The target was a DUF6894 domain-containing protein from Bradyrhizobium sp.

Target sequence: MPRYFFNVYHDRALIDDEGEELPDKHTAWKEATMTTGQMLQSMDGSFLPGTEWRLEVTDEFANPLYVIHVIAEKPR

Starting nanobody, numbered sequentially along the chain: QVQLVESGGGLVQAGGSLRLSCAASGSTVSDYNMGWYRQAPGKQRELVAVIINGRRKLYADSVEGRSTISSDNAKNTVYLQLSSLKPEDTAVYYCNAQRYNPDSEDGVDNYWGQGTQVTVSS

Backbone model:
């Protein structure tokens, strides 16, 4: 099965050096959204407006497949 | 209710290795996002490694390639293996357990251990 990597960037890079074998890139997308949701829930209000958070999914050859950007803004 | 107890810290020479342990009681580690954080003197606490959703392991870039987080569900224990240690790895290391809990007042269960000191001499 193909191997996918899920790296997270906020204040620092959080690196997935092991990766995960998944059947296809659509399954990797579902895992990316699940991981994003769980990490944002655990921030307990520390994800402040004006900051950015992103998750990058790559294949085993480091080709980027998906990026999830989470940006919080305070409307005027 | 959940208690986390770290162990395995100590004094080690640069280039050495340590395995930190976090024994949990009061709940099952597989129900939580389990993480290791560290705080060096005069610095902010920083994430070192985390297991998300019971399987996805992420590492801070400062320890990538030199650390491995793992769990032993039978012992209800999470480990952090540190290798190729550097003086800059000197810090108190804390175990953390977090999970979403819509029934809790804050929506999140969040527990910390008391920490274990790691000192790396040159």
């Amino acid at each position: 099965m193909p191997r996918y990597f899920f790296n997270v960037y906020h204040d620092r890079a959080l690196i997935d050096d092991e990766g995960e074998e998944l059947p296809d890139k659509h399954t990797a997308w579902k895992e990316a959204t699940m991981t994003t949701g769980q990490m944002l829930q655990s921030m307990d209000g520390s994800f402040l407006p004006g900051t950015e958070w992103r998750l990058e999914v790559t294949d085993e050859f480091a080709n980027p497949l998906y990026v999830i950007h989470v940006i919080a803004e305070k409307p005027r | 209710q959940v208690q986390l107890v770290e162990s395995g810290g100590g004094l080690v020479q640069a280039g050495g290795s340590l395995r930190l342990s976090c024994a949990a009681s009061g709940s099952t580690v597989s129900d939580y996002n389990m993480g290791w954080y560290r705080q060096a003197p005069g610095k902010q606490r920083e994430l070192v490694a985390v297991i998300i959703n019971g399987r996805r392991k992420l590492y801070a870039d400062s320890v990538e390639g030199r650390s491995t987080i793992s769990s032993d569900n039978a012992k209800n224990t999470v480990y952090l293996q540190l290798s190729s240690l550097k003086p800059e790895d000197t810090a108190v290391y804390y175990c953390n357990a977090q999970r979403y809990n819509p029934d809790s007042e804050d929506g999140v269960d969040n527990y910390w251990g008391q920490g274990t000191q790691v000192t790396v001499s040159s």

All structures and binding effects described here were predicted by computation, not measured.

The first candidate made two changes in the binder's CDR2, Arg55His and Arg56Leu. Both arginines had formed salt bridges with target Glu20 and Glu31, and Arg56 also packed against target Phe6 and Thr35, hydrogen bonding to the latter. The pair sharply lowered predicted affinity, so the starting design remained the reference. No reliable binding pose emerged, probably because the acidic patch had lost its positive partners.

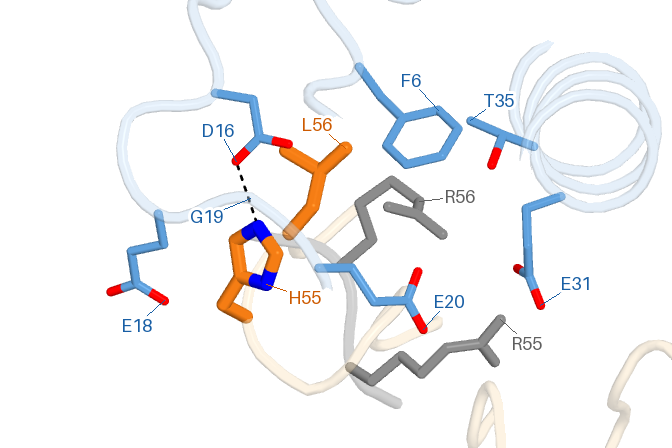
Arg55His and Arg56Leu near target Phe6, Glu20, Glu31 and Thr35, with old side chains gray, new ones orange and target residues blue. Each close-up shows one of several predicted models, with close polar atoms joined by dashes; a bond that most other predictions lack is treated as absent in the text.

Leu58Trp enlarged a CDR2 side chain that rested against target Asp16 and Met39. It went down as a large predicted regression from the reference. The complex could not be modelled with confidence, perhaps because the indole ring needed more room than the site offered.

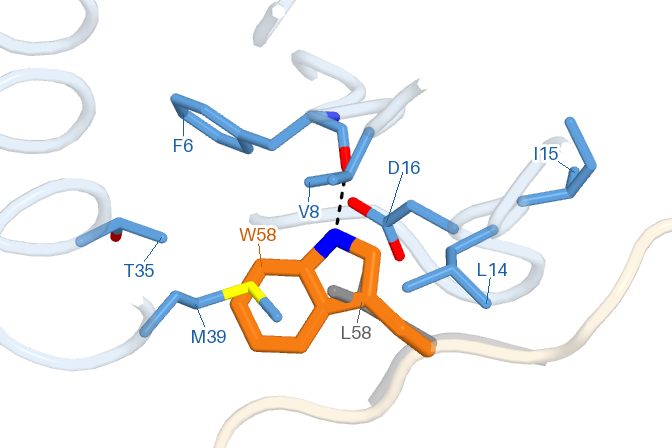
Leu58Trp with target Leu14, Asp16 and Met39.

Leu58Phe put a smaller aromatic at that site, alongside Gln98Arg in CDR3, where the glutamine touched target Ser42. Benchmarked against the reference, this candidate ranked far lower for predicted binding. Its placement was uncertain. Crowding at position 58 was again plausible, though the arginine could have contributed.

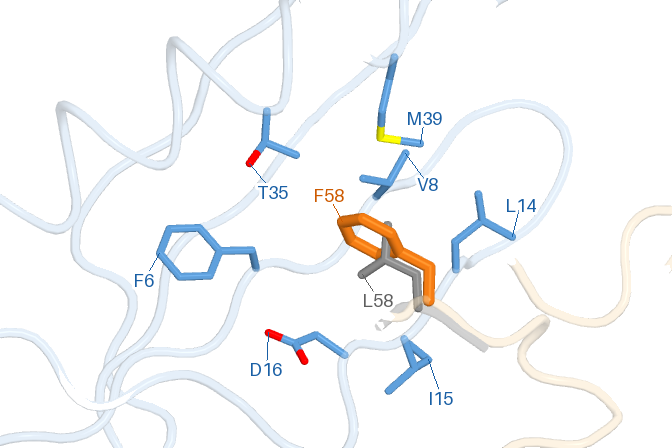
Leu58Phe with target Leu14, Asp16 and Met39.

Arg56Ser shortened the side chain that reached target Phe6, Thr35, Glu20 and Glu31. Affinity was estimated to be far below the reference's. No dependable pose was found, suggesting that a small hydroxyl group could not replace arginine's reach and charge.

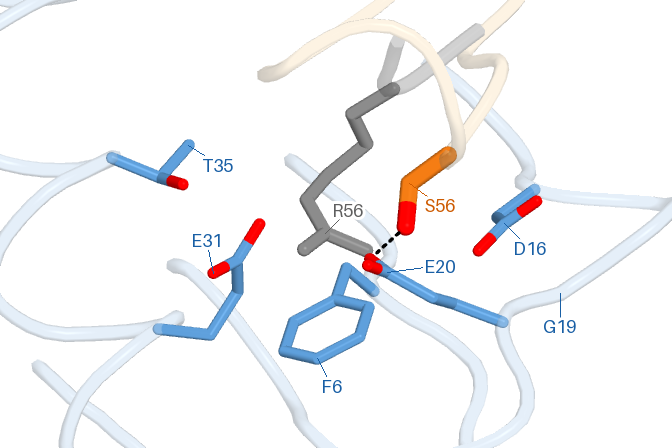
Arg56Ser with target Phe6, Glu20, Glu31 and Thr35.

Arg56Phe offered the same target residues an aromatic ring. The predicted call was worse. The drop was milder than with serine, but the pose remained unresolved. A ring might have preserved some packing, though it could form no salt bridges.

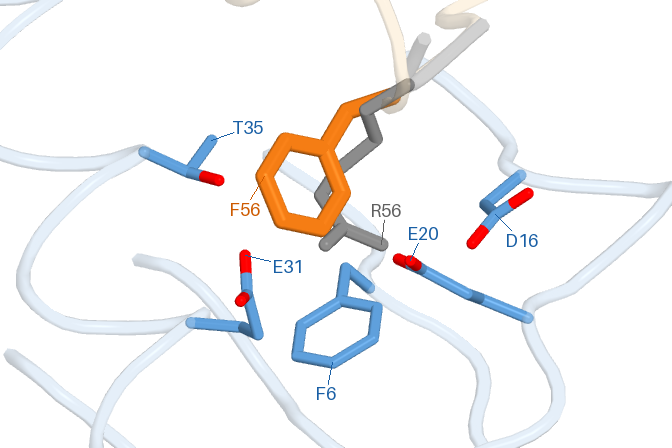
Arg56Phe overlaid on the reference pose, with target Phe6, Glu20, Glu31 and Thr35.

Tyr100Phe removed the hydroxyl from a CDR3 ring lying against target Gln41. It left predicted affinity essentially unchanged, and was not kept. Phenylalanine still met Gln41, while binder Lys57 added packing against target Glu18. The hydroxyl seemed dispensable in this setting.

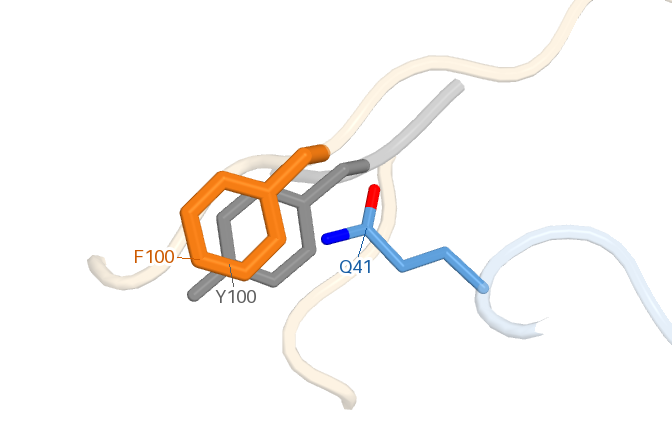
Tyr100Phe beside target Gln41.

The next candidate combined Leu58Lys, Tyr59Phe, Tyr100His and Asp106Ala. Leu58 and Tyr100 had the contacts already described, and Asp106 in CDR3 had no stable partner. Tyr59 in CDR2 touched target Asp17 and made a backbone-to-backbone hydrogen bond with target Ile15. The result was a steep predicted regression, without a credible pose. A charge beside target Met39 was one possible cause, but the changes could not be separated.

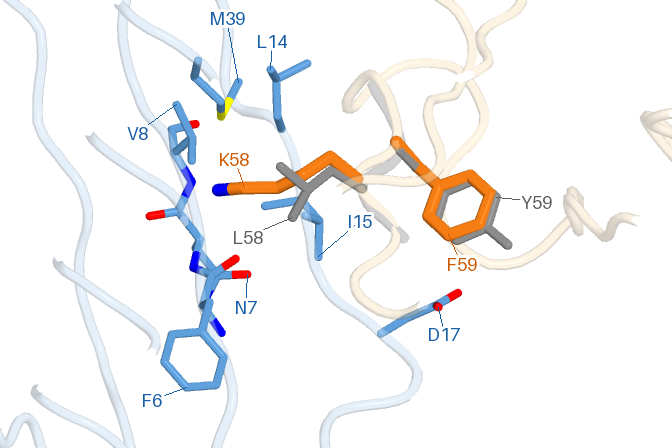
Leu58Lys and Tyr59Phe overlaid on the reference pose, with target Leu14, Ile15, Asp17 and Met39.

Ile52Leu moved the branch point of a CDR2 side chain packed against Gln38 and Met39 on the target's helix. This candidate ranked higher for predicted binding and became the reference. Leucine kept both contacts. Binder Asn33 in CDR1 gained a hydrogen bond to the backbone of target Gln38 and contact with target Ser42, while binder Asn53 eased away from Gln38. Leucine's shape probably let the binder settle better against the helix.

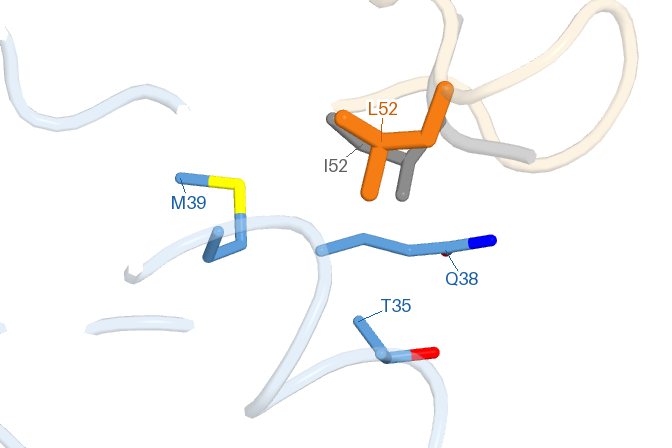
Ile52Leu with target Thr35, Gln38 and Met39.

Leu52Tyr, Asn53Asp, Arg55His and Val108Leu came together. Leu52 lay against the target helix and Arg55 paired with target Glu20 and Glu31, whereas Asn53 and CDR3's Val108 only grazed target Gln38 and Gln41, respectively. Estimated affinity was lower than the reference's. Tyr52 touched target Met39 and hydrogen bonded to target Ser42, Asp53 hydrogen bonded to Gln38, and Leu108 reached target Asp44. However, His55 made only a hydrogen bond to Glu20, and Asn33 lost its contacts. Those losses may have outweighed the gains.

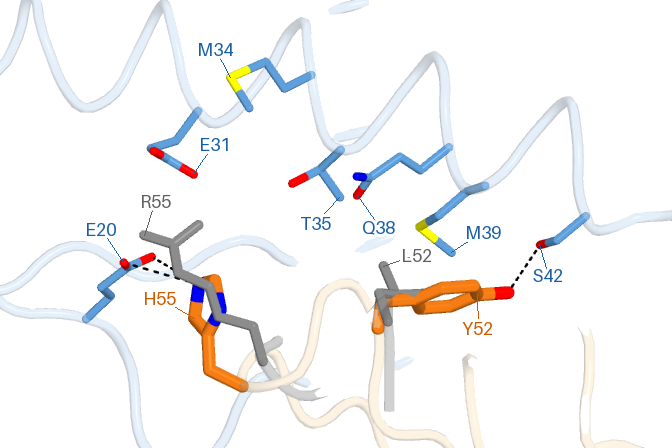
Leu52Tyr and Arg55His with target Glu20, Glu31, Gln38, Met39 and Ser42.

Leu52Tyr was then paired with Leu58Phe. Both leucines touched target Met39, with Leu52 also on target Gln38 and Leu58 on target Leu14 and Asp16. The computed verdict was much worse. No convincing pose formed, possibly because the rings crowded the space around the methionine.

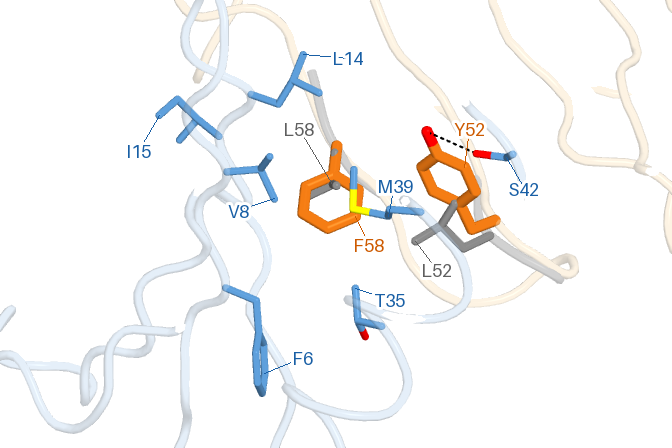
Leu52Tyr and Leu58Phe with target Leu14, Met39 and Ser42.

Arg55Leu and Arg56Trp replaced the arginines facing target Glu20 and Glu31; in this reference, Arg56 also paired with target Asp16. The changes greatly reduced predicted affinity and left the binding mode unclear. Hydrophobic bulk was apparently no substitute for positive charge among these carboxylates.

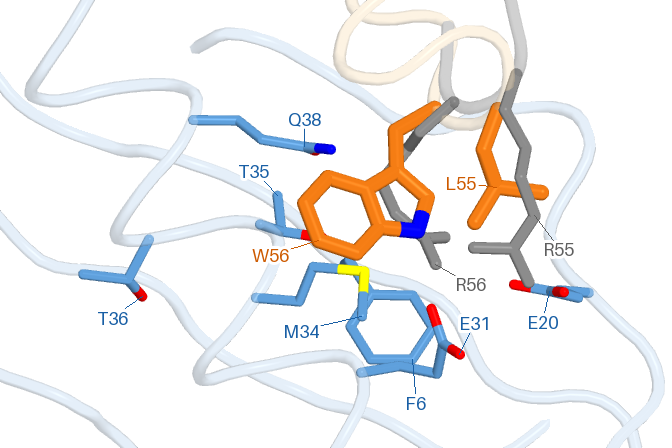
Arg55Leu and Arg56Trp overlaid on the reference pose, with target Phe6, Glu20, Glu31 and Thr35.

Val50Leu lengthened a CDR2 residue with no consistent target contact, and Gln98Lys replaced the glutamine on target Ser42. The candidate was logged as a predicted improvement and became the reference. Leu50 reached target Met39, while Lys98 kept Ser42 and added contact with target Asp44. Binder Glu64 also no longer sat close to the like charge of target Asp17. Fuller packing and a positive charge near Asp44 could both have helped, but neither change was tested alone.

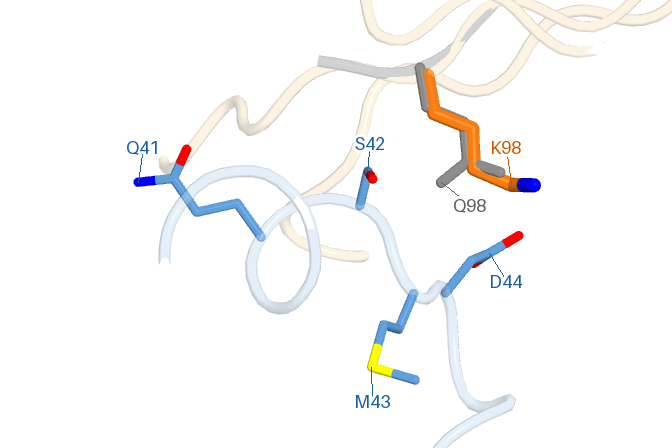
Gln98Lys with target Gln41, Ser42 and Asp44.

Leu52Asn and Tyr59Ser introduced small polar side chains. Leu52 had covered target Gln38 and Met39, and Tyr59, besides its contacts with target Ile15 and Asp17, now hydrogen bonded to target Glu18. This candidate ranked far below the reference for predicted binding, with no trustworthy pose. Lost hydrophobic packing on the helix was a plausible contributor.

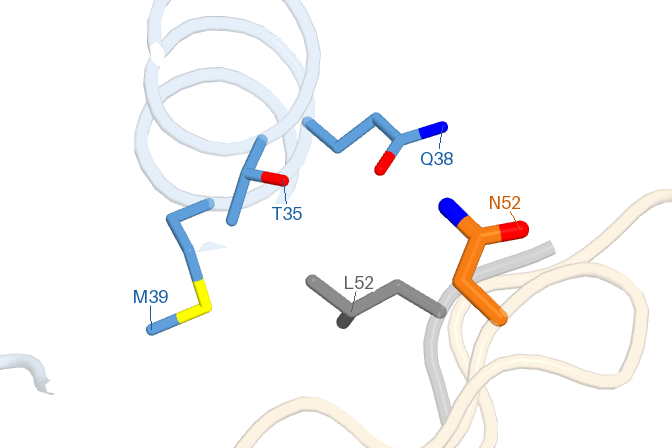
Leu52Asn overlaid on the reference pose, with target Thr35, Gln38 and Met39.

Arg55Lys, Tyr59Met, Glu105Gly and Gly107Pro followed. Arg55 bridged to target Glu20 and Glu31, Tyr59 met target Ile15, Asp17 and Glu18, and the two CDR3 residues made no lasting contact. Affinity was estimated to be higher, and this became the reference. Lys55 kept both salt bridges, while Met59 retained only the backbone bond to Ile15. Binder Tyr100 drifted from target Gln41, and binder Glu64 again approached Asp17. These contacts did not explain the gain. Gly105 and Pro107, still without steady partners, may have acted through loop shape or reduced negative charge.

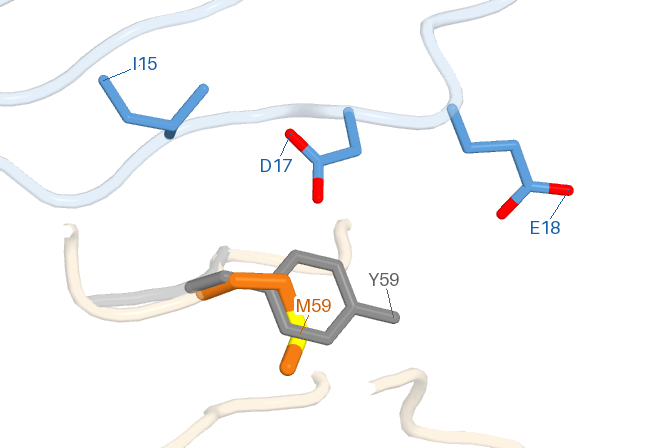
Tyr59Met with target Ile15, Asp17 and Glu18.

Met59Tyr restored the original residue at the backbone link to target Ile15, and Tyr100Phe altered a ring that now only brushed target Gln41. The predicted call was far worse. Yet Tyr59 kept the link and regained target Asp17, and Phe100 packed against Gln41. The contacts offered no explanation, and the neutral result for Tyr100Phe had come in a different background.

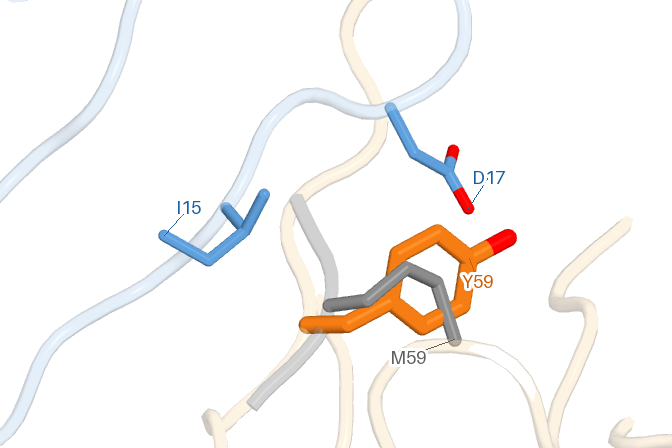
Met59Tyr with target Ile15 and Asp17.

Another candidate carried Asn33Ile, Lys57Arg, Met59Trp and Val108Arg. Asn33 had hydrogen bonded to the backbone of target Gln38, Lys57 paired with target Glu18, Met59 linked to target Ile15, and Val108 touched target Asp44. Together the changes cut predicted affinity heavily. Ile33 traded its hydrogen bond for packing on target Gln38, Gln41 and Ser42, and Arg108 found no stable partner. Arg57 kept the salt bridge, while Trp59 kept the backbone link and touched target Asp17 and Glu18. The losses at positions 33 and 108 may have mattered more than the added packing.

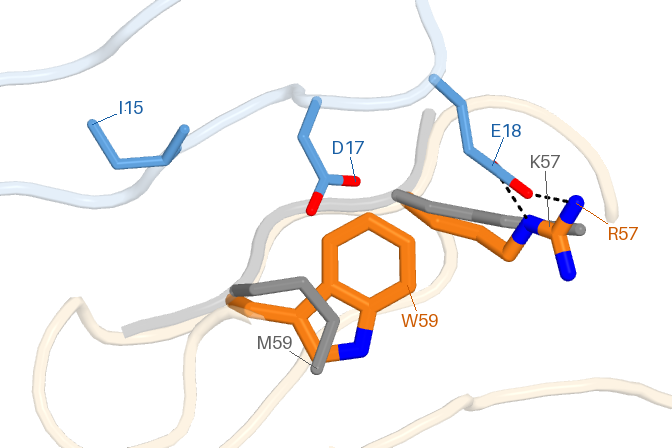
Met59Trp and Lys57Arg with target Ile15, Asp17 and Glu18.

Leu52Lys, Tyr100Phe, Asp106Phe and Asn110Gly altered CDR2 and CDR3. Leu52 sat on target Gln38 and Met39, and Tyr100 skimmed target Gln41. Asp106 lay near the like-charged target Asp44, to which Asn110 hydrogen bonded. The entry was a major predicted regression, with no well-defined pose. A charge against Met39 or the missing hydrogen bond could have been responsible.

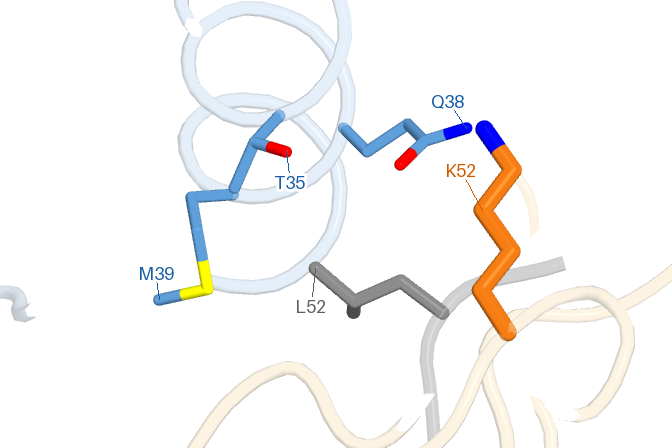
Leu52Lys overlaid on the reference pose, with target Thr35, Gln38 and Met39.

Leu58Gln put a polar side chain of similar size against target Leu14, Asp16 and Met39. It ranked far lower than the reference for predicted binding and could not be placed reliably. Taken with the aromatic and lysine candidates, this suggested that the site needed both leucine's size and its hydrophobicity.

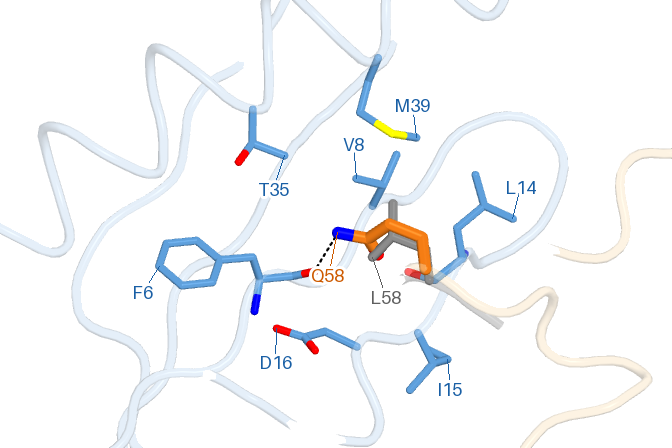
Leu58Gln with target Leu14, Asp16 and Met39.

Lys57Leu replaced the CDR2 lysine that formed a salt bridge with target Glu18. Affinity was estimated to be much lower than the reference's, and the pose was indeterminate. That charge pair, which leucine could not form, was probably an important anchor.

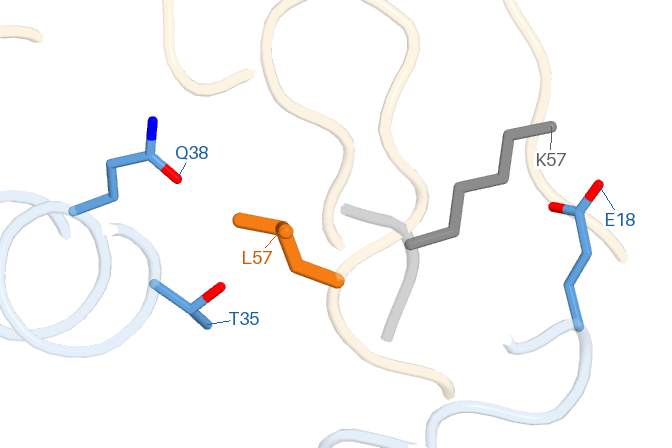
Lys57Leu overlaid on the reference pose, with target Glu18, Thr35 and Gln38.

The best design overall carried Val50Leu, Ile52Leu, Arg55Lys, Tyr59Met, Gln98Lys, Glu105Gly and Gly107Pro. It was predicted to bind far better than the starting nanobody, although its modelled interface was only moderately certain.

Final sequence: QVQLVESGGGLVQAGGSLRLSCAASGSTVSDYNMGWYRQAPGKQRELVALILNGKRKLMADSVEGRSTISSDNAKNTVYLQLSSLKPEDTAVYYCNAKRYNPDSGDPVDNYWGQGTQVTVSS

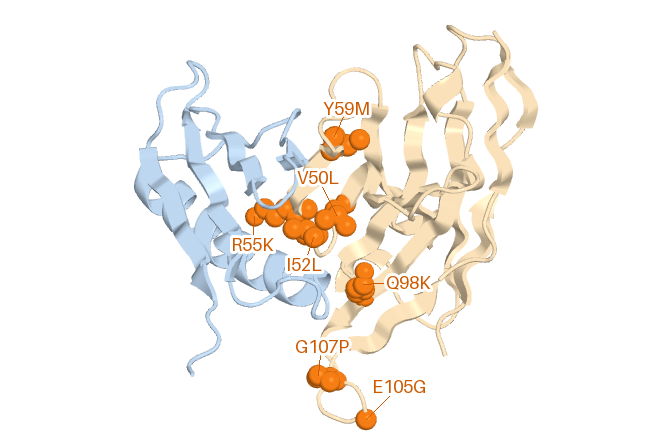
The whole final complex, with the target pale blue, the binder pale orange and side chains that differ from the start as orange spheres.

The predictions favored a binder whose CDR2 carried most of the interface. Lys55, Arg56 and Lys57 supplied positive charge to target Asp16, Glu18, Glu20 and Glu31, with Arg56 also packing on target Phe6 and Thr35. Leucines at binder positions 50, 52 and 58 surrounded target Met39. Binder Met59 and framework Asp61 made backbone hydrogen bonds to Ile15 and Ala13 on the target's strand, and framework Leu47 covered target Leu14. Toward the edge, binder Asn33 hydrogen bonded to the backbone of target Gln38, while binder Lys98, Val108 and Asn110 met target Asp44.

The predictions argued against removing positive charge from binder positions 55 to 57, and against aromatic, polar or charged replacements for the leucines at 52 and 58. Evidence was firmest at 56, 57 and 58, where single changes were tested. Candidates that put a large ring back at 59 also fared poorly, though never with that change alone, and their extra contacts did not translate into better predicted binding.